Biochemist: The target is a PadR family transcriptional regulator from Haloarculaceae, possibly a single domain of it: MAKEDRQQQVLQFLAEYDLALPPRAIYRNLRLHYNITFGYSSVDNYLDEFVEEGLCDRVDPEKLEERELVSLPSGRTHRAYYIITEKGRDKLSD

The starting nanobody, numbered sequentially along its chain, is: QVQLQQSGGGLVQAGGSLRLSCAASGRIPDSYAFGWFRQAPGKEREFVGGIRLRNGLLTYADSVRGRFTISRDDAKATVYLQMNSLKPEDTAVYYCATGRVDPSDYDESSYDIWGQGTQVTVSS

In silico complex, binder last:
């Protein structure tokens, strides 16, 4: 399976659930519901690439407990949660 | 095209509360968010807060966090701004708007449809 196809599976999952999730939760759901064969590190790398391309945003999990979306500072990856952007949703239509 | 009708403004003493309403005339796509903006005399319009329709998640400007609360009533296609602990600095014309926006997006250019505005005046 090509890298672009694997990236599409990850992005499609994020679009379907429209939730801010940590990488481990994203990986576990992809394994269970999308039957992926690639590992956690690939998912983590794809999420970083998505943020660089503006397809996802990194948000603060503590603010999520208050039901608030607050973007993390640029480059902050520790304990980040990921949510798809509208640009990311548009990418799936391509 | 959908229109937004605002109500609920007025004059209130500092420390008081007001609730603003923003009613949509029709269905709003779930890819949209509602935003509240305000413009004080002589200042640029600024983001106050918003709610994403798809997931109900909220965004607030730092200046109002903890004092203002956004909620919605899907049955009435209406969004509310509950303003508590009001300060004279909150005096402004308040606008609701809706559009297709990204998470944590504060940019007014992402909002396509705007309400008519309502005056909030907070006296000392």

Structural biologist: All structures here are modeled, so every effect on binding is predicted rather than measured.

Biochemist: Is binding lost with R54E?

Structural biologist: Yes, predicted binding declines, so the parent stays. The binder's Arg54, in CDR2, rests against target Asp18 and Arg89 and forms a salt bridge with Glu86. The variant has no reliable placement. Glutamate would remove the like-charge pairing with Arg89, but it probably pays more for facing two acidic residues.

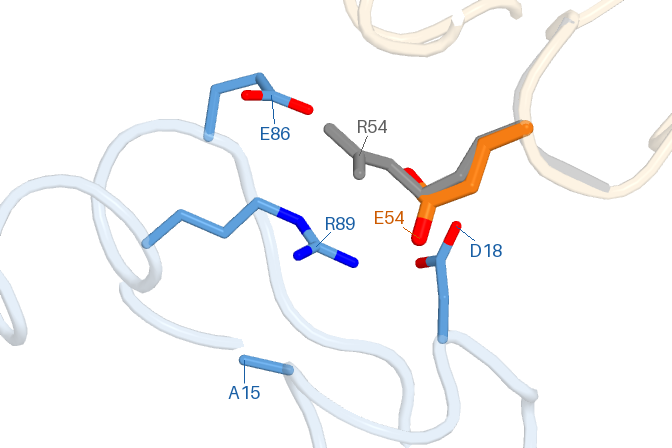
R54E laid onto the parent's pose near target Asp18, Glu86 and Arg89, with the old side chain gray, the new one orange and target residues blue. Dashes in these pictures mark polar contacts in a single prediction; the text counts only contacts that most of the models share.

Biochemist: Would ordering N55V/L57P/L58F give me a better binder?

Structural biologist: No, a worse one is expected, and we drop it. In the parent's CDR2, Asn55 hydrogen-bonds to the backbone of target Arg67, Leu57 lies against Arg67 and Leu69, and Leu58 pairs its backbone with both. The variant's docking is uncertain. Proline could distort that pairing, but any of the three mutations might be responsible.

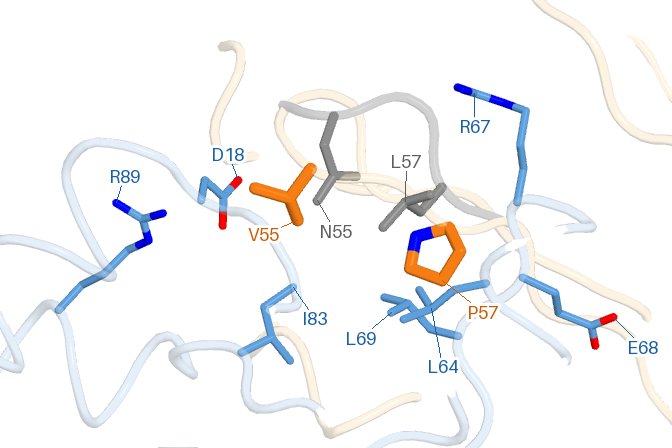
N55V and L57P laid onto the parent's pose near target Arg67, Glu68 and Leu69.

Biochemist: Is S104E predicted to strengthen or weaken binding?

Structural biologist: Predicted to weaken it, so we keep serine. The binder's Ser104, in CDR3, only grazes target Asp57, Leu69, Val70 and Ser71. The variant gives no dependable complex, so I can only infer that a longer, negative side chain is unwelcome near Asp57.

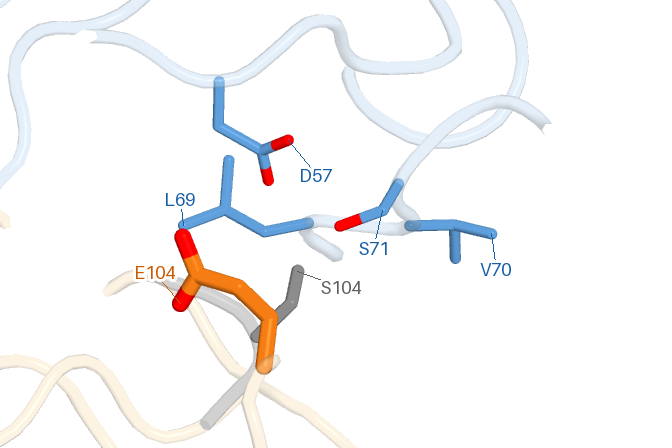
S104E beside target Asp57, Leu69, Val70 and Ser71.

Biochemist: Is T59S a gain or a loss?

Structural biologist: Seemingly a wash in the prediction, and the parent stands. Threonine and serine at this CDR2 position both just brush target Glu68 and Leu69. The mutation keeps the hydroxyl and removes a methyl group that apparently contributes little in this pose.

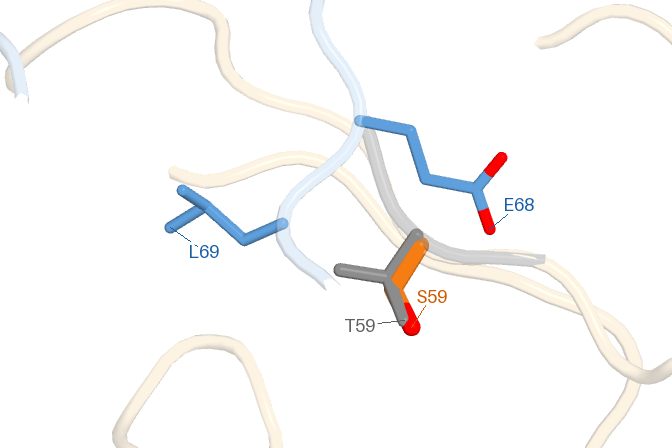
T59S beside target Glu68 and Leu69.

Biochemist: Does T59I/D102P cost us binding?

Structural biologist: Yes, computed binding falls, and neither mutation is kept. The binder's Thr59 makes only light contact, but Asp102 in CDR3 sits against target Thr85 and hydrogen-bonds to the backbone of Glu86. The variant finds no convincing pose. Proline cannot make that side-chain bond and stiffens the loop, though the bulkier isoleucine may also matter.

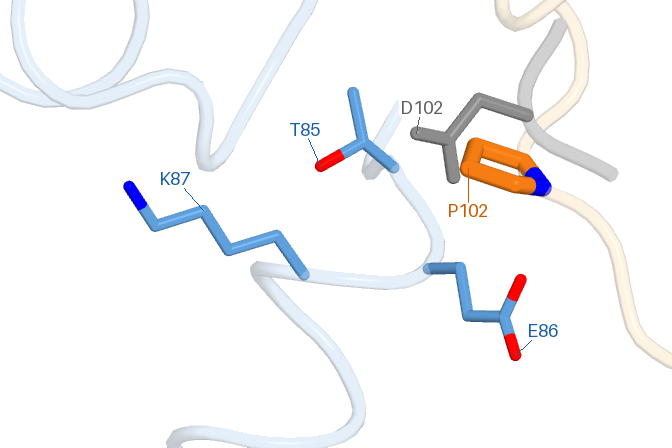
D102P beside target Thr85, Glu86 and Lys87.

Biochemist: Would P103G be a better binder to order?

Structural biologist: Yes, it is predicted to be better, and it becomes the parent. The binder's Pro103 leans on target Ile83 and Thr85, whereas glycine makes no consistent contact. Elsewhere, binder Ser31 now meets target Glu86, Arg100 hydrogen-bonds to its backbone, and Arg52 settles against Leu69. Arg52 gives up its salt bridge to Glu86, and Asp102 loses its hold on Thr85 and Glu86. I suspect a more flexible CDR3 lets the neighbors fit better.

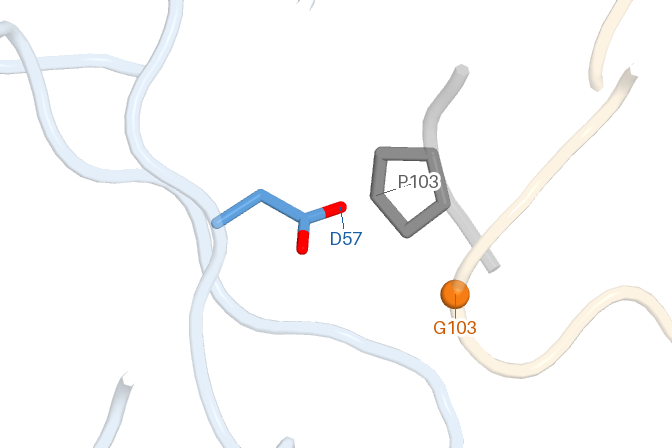
P103G near target Asp57, with the old binder laid onto the new pose.

Biochemist: Does D102E strengthen or weaken the interaction?

Structural biologist: Neither; predicted binding stays about the same, so we retain aspartate. In this parent, Asp102 only skims target Thr85, Glu86 and Lys87. The longer glutamate brings its charge near target Asp90, a potential repulsion that seems to cost little.

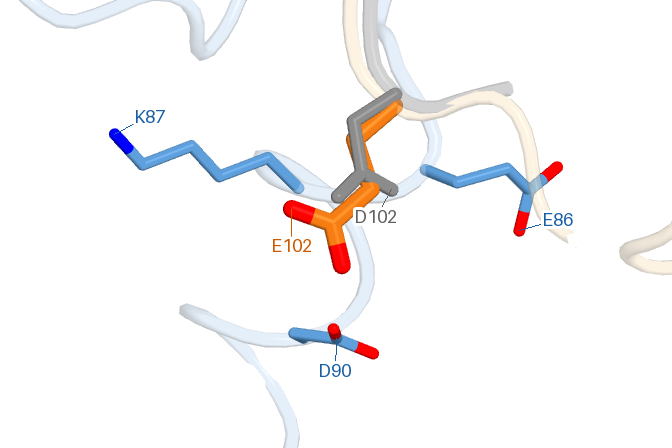
D102E beside target Glu86, Lys87 and Asp90.

Biochemist: In your view, is N55D/L58I/D102N a gain or a loss?

Structural biologist: A large predicted loss, which we discard. The binder's Asn55 lightly touches target Asp18, Arg67 and Ile83, Leu58 pairs with the backbone of Arg67 and Leu69, and Asp102 is marginal. The variant cannot be placed with confidence. A new negative charge near Asp18, or isoleucine's branching beside the paired backbone, could hurt, but the causes aren't separable.

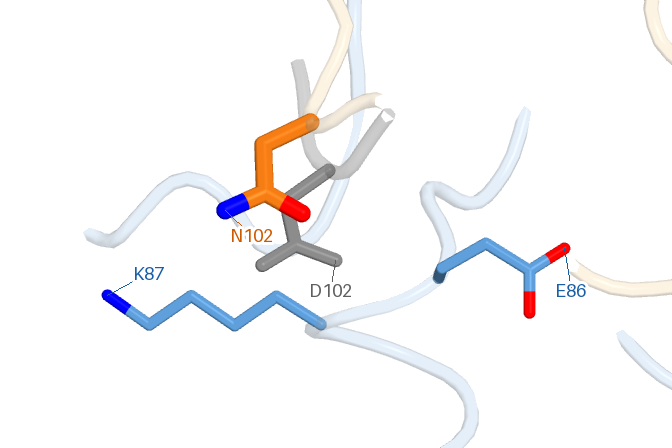
D102N laid onto the parent's pose near target Glu86 and Lys87.

Biochemist: Is binding lost with L57I?

Structural biologist: Yes, modeled binding declines, and leucine stays. The binder's Leu57 nestles against target Arg67 and Leu69, while the isoleucine variant has no trustworthy pose. The two residues are equally large and similarly hydrophobic, so shape is the likely issue: isoleucine branches closer to the backbone.

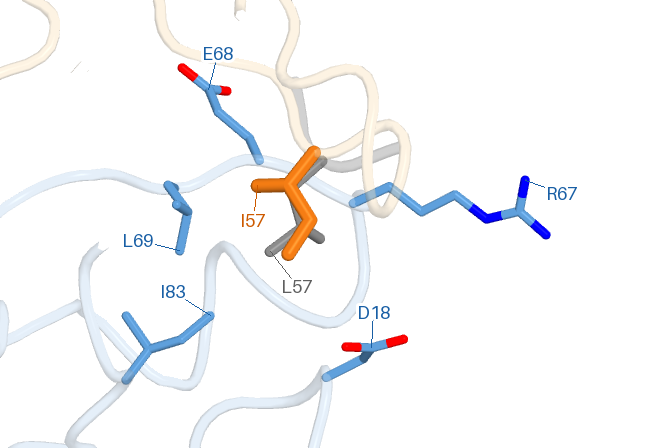
L57I beside target Arg67, Glu68 and Leu69.

Biochemist: Would ordering R54N get me something better?

Structural biologist: No, an equivalent binder is predicted, so the parent is unchanged. Arginine's salt bridge to target Glu86 and its contacts with Asp18 and Arg89 give way to a hydrogen bond from asparagine to Glu86, in a different pose. Together with R54E, this suggests the position needs a partner for Glu86, though not necessarily a charged one.

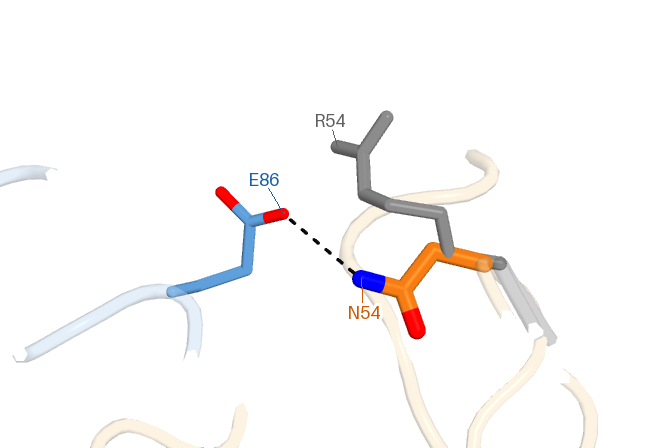
R54N near target Glu86, with the old binder laid onto the new pose.

Biochemist: Should V101G/S104N strengthen or weaken binding?

Structural biologist: It is predicted to strengthen it, and we carry both mutations forward. Binder position 101 grazes target Glu86 before and after, and position 104 has no lasting contact either way. However, binder Arg52 gains a salt bridge with target Asp57, while Arg100 loses its hydrogen bond to Glu86's backbone. The benefit looks indirect, perhaps through CDR3's shape, and I can't assign it to one mutation.

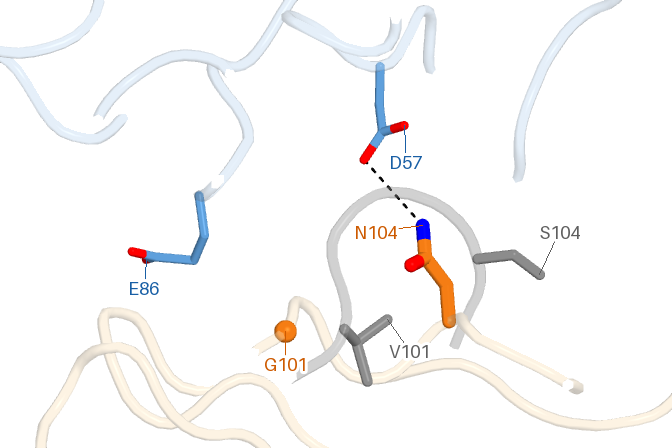
V101G and S104N with target Asp57 and Glu86.

Biochemist: Is P29G/D102S/D105L a gain or a loss?

Structural biologist: A large gain in the prediction, making this the new parent. Where the binder's Asp102 only brushed target Thr85 and Glu86, Ser102 forms a backbone-to-backbone hydrogen bond with Lys87. Position 29 in CDR1 and position 105 in CDR3 have no stable target contact before or after.

The pose shifts too. Binder Arg52 now lies against target Thr85, Arg54 against Glu86, and Asn55 against Leu69. Binder Asn55 and Leu57 let go of target Arg67, and Ser31 leaves Glu86. Shedding two negative charges may help against an acidic target, but no mutation's share is isolated.

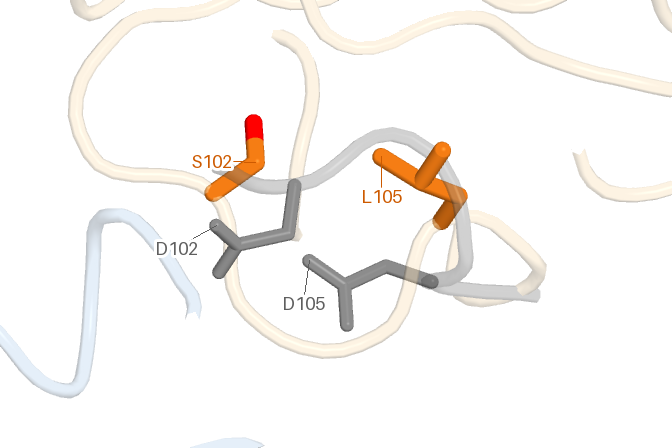
D102S and D105L, with the old binder laid onto the new pose and no target residue close enough to draw.

Biochemist: Do we lose binding with T59V/G101T?

Structural biologist: Yes, predicted binding drops sharply, so we reject it. In the shifted pose, binder Thr59 touches and hydrogen-bonds to target Ser71, and Gly101 bonds backbone to backbone with Lys87. The variant has no credible docking. Valine lacks threonine's hydroxyl, and a branched residue at 101 may not adopt glycine's backbone shape; either could account for it.

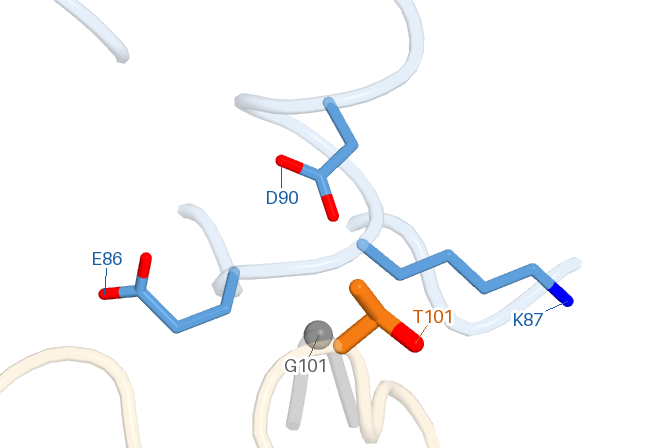
G101T beside target Glu86, Lys87 and Asp90.

Biochemist: Would L58Y/S102N be a better order than the parent?

Structural biologist: No, it is expected to be far worse, and we leave it. Binder Leu58 now pairs with the backbone of target Leu69 and Ser71 while its side chain rests on Val70, and Ser102 bonds to Lys87's backbone. The variant's placement is unresolved. Larger side chains might disturb either set of backbone bonds, since those require a close approach.

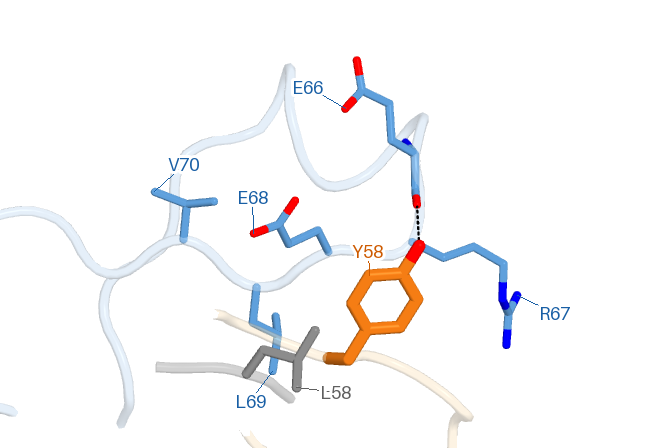
L58Y beside target Arg67, Glu68, Leu69 and Val70.

Biochemist: Is N55F predicted to strengthen or weaken binding?

Structural biologist: To weaken it greatly, so asparagine stays. Phenylalanine keeps the contact with target Leu69 and adds one with Asp18, and binder Ser31 returns to Glu86. But binder Arg54 leaves target Arg89, and the hydrogen bonds from binder Asp62 to target Ser74 and from Ser102 to Lys87 disappear. The ring probably gains local contact at the expense of the wider fit.

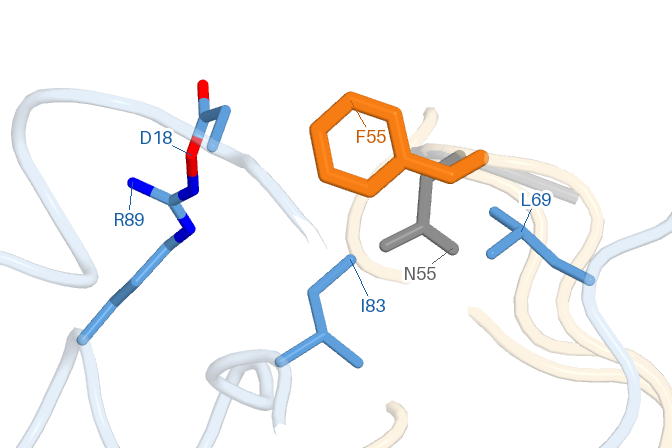
N55F beside target Asp18, Leu69, Ile83 and Arg89.

Biochemist: Does G56R/G103E come out as a gain or a loss?

Structural biologist: A heavy computed loss, and we keep both glycines. Binder position 56 in CDR2 only skims target Leu69 either way. Gly103 lies lightly near target Gly54, Thr85 and Lys87, whereas glutamate presses against Lys87 and forms a salt bridge. Binder Ser31 and Leu57 also pick up target Glu86 and Val70. Yet Gly101 and Ser102 both lose their backbone bonds to Lys87, and Asp62 loses its bond to Ser74. The salt bridge seems a poor trade, though Arg56 may share the blame.

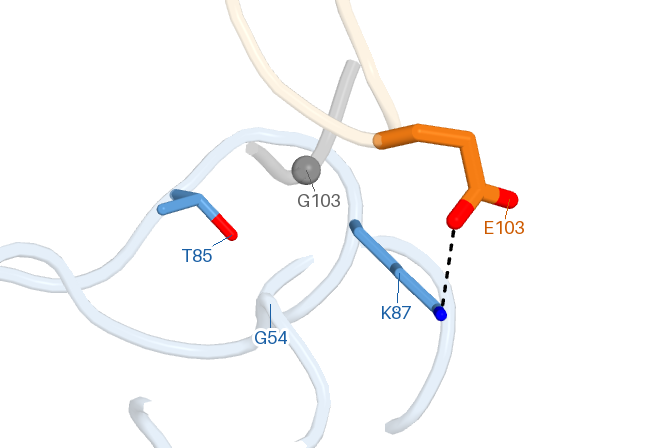
G103E beside target Gly54, Thr85 and Lys87.

Biochemist: Is binding lost with G101V/S102N?

Structural biologist: Yes, it declines steeply in the prediction, and the parent stands. Both backbone-to-backbone bonds with target Lys87 go. Binder Val101 merely grazes target Glu86, although Asn102 touches Lys87 and hydrogen-bonds to the backbone of both. The pose shifts: binder Arg52 trades target Asp57 and Thr85 for Leu69, Arg54 loses close packing with Glu86 and meets Asp18, and Leu57 returns to Arg67. Small residues seem to suit this stretch, though the two mutations aren't tested separately.

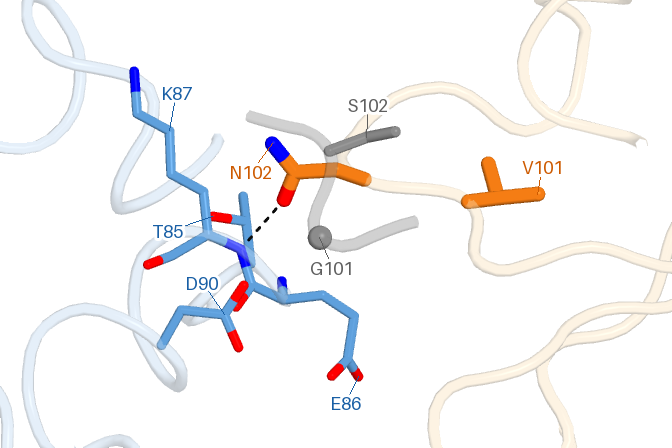
G101V and S102N beside target Thr85, Glu86, Lys87 and Asp90.

Biochemist: Which design is best overall?

Structural biologist: The one carrying P29G/V101G/D102S/P103G/S104N/D105L, which has a confidently modeled interface and is predicted to bind far better than the start: QVQLQQSGGGLVQAGGSLRLSCAASGRIGDSYAFGWFRQAPGKEREFVGGIRLRNGLLTYADSVRGRFTISRDDAKATVYLQMNSLKPEDTAVYYCATGRGSGNLYDESSYDIWGQGTQVTVSS

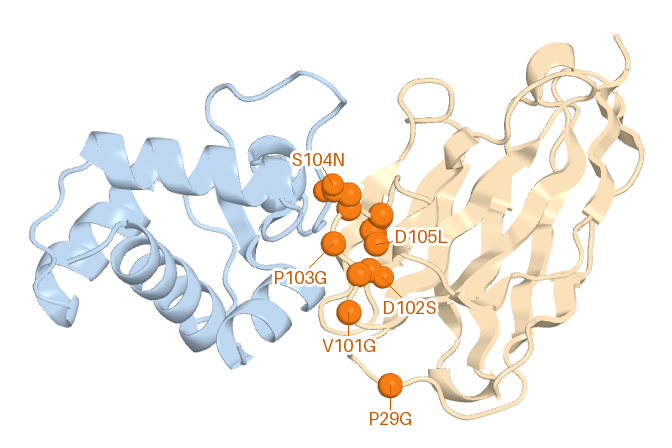
The final complex, with the target pale blue, the binder pale orange and side chains that differ from the start as orange spheres.

Biochemist: So what does this target want from a binder?

Structural biologist: The predictions favor backbone pairing at two sites. At the target loop from Leu69 to Ser74, binder Leu58 bonds to the backbone of Leu69 and Ser71. Thr59 supplies a hydroxyl near Ser71, Asn55 and Leu57 cover Leu69, and framework residues Tyr60, Asp62 and Arg65 meet Val70, Ser74 and Pro73, respectively. At the target helix, binder Gly101 and Ser102 bond to Lys87's backbone, apparently helped by small side chains and glycine at 103.

The target's acidic residues favor positive or hydrogen-bonding partners: Arg52 for Asp57, and Arg54 for Glu86, where asparagine did about as well in an earlier parent.

The models argue against glutamate at binder position 54 or 104, phenylalanine at 55 and isoleucine at 57. Less certainly, since they come only in combinations, avoid replacing Leu58, putting hydrophobic residues at 59, or enlarging positions 101 to 103. An added side-chain contact is not predicted to pay when it costs the backbone hydrogen bonds.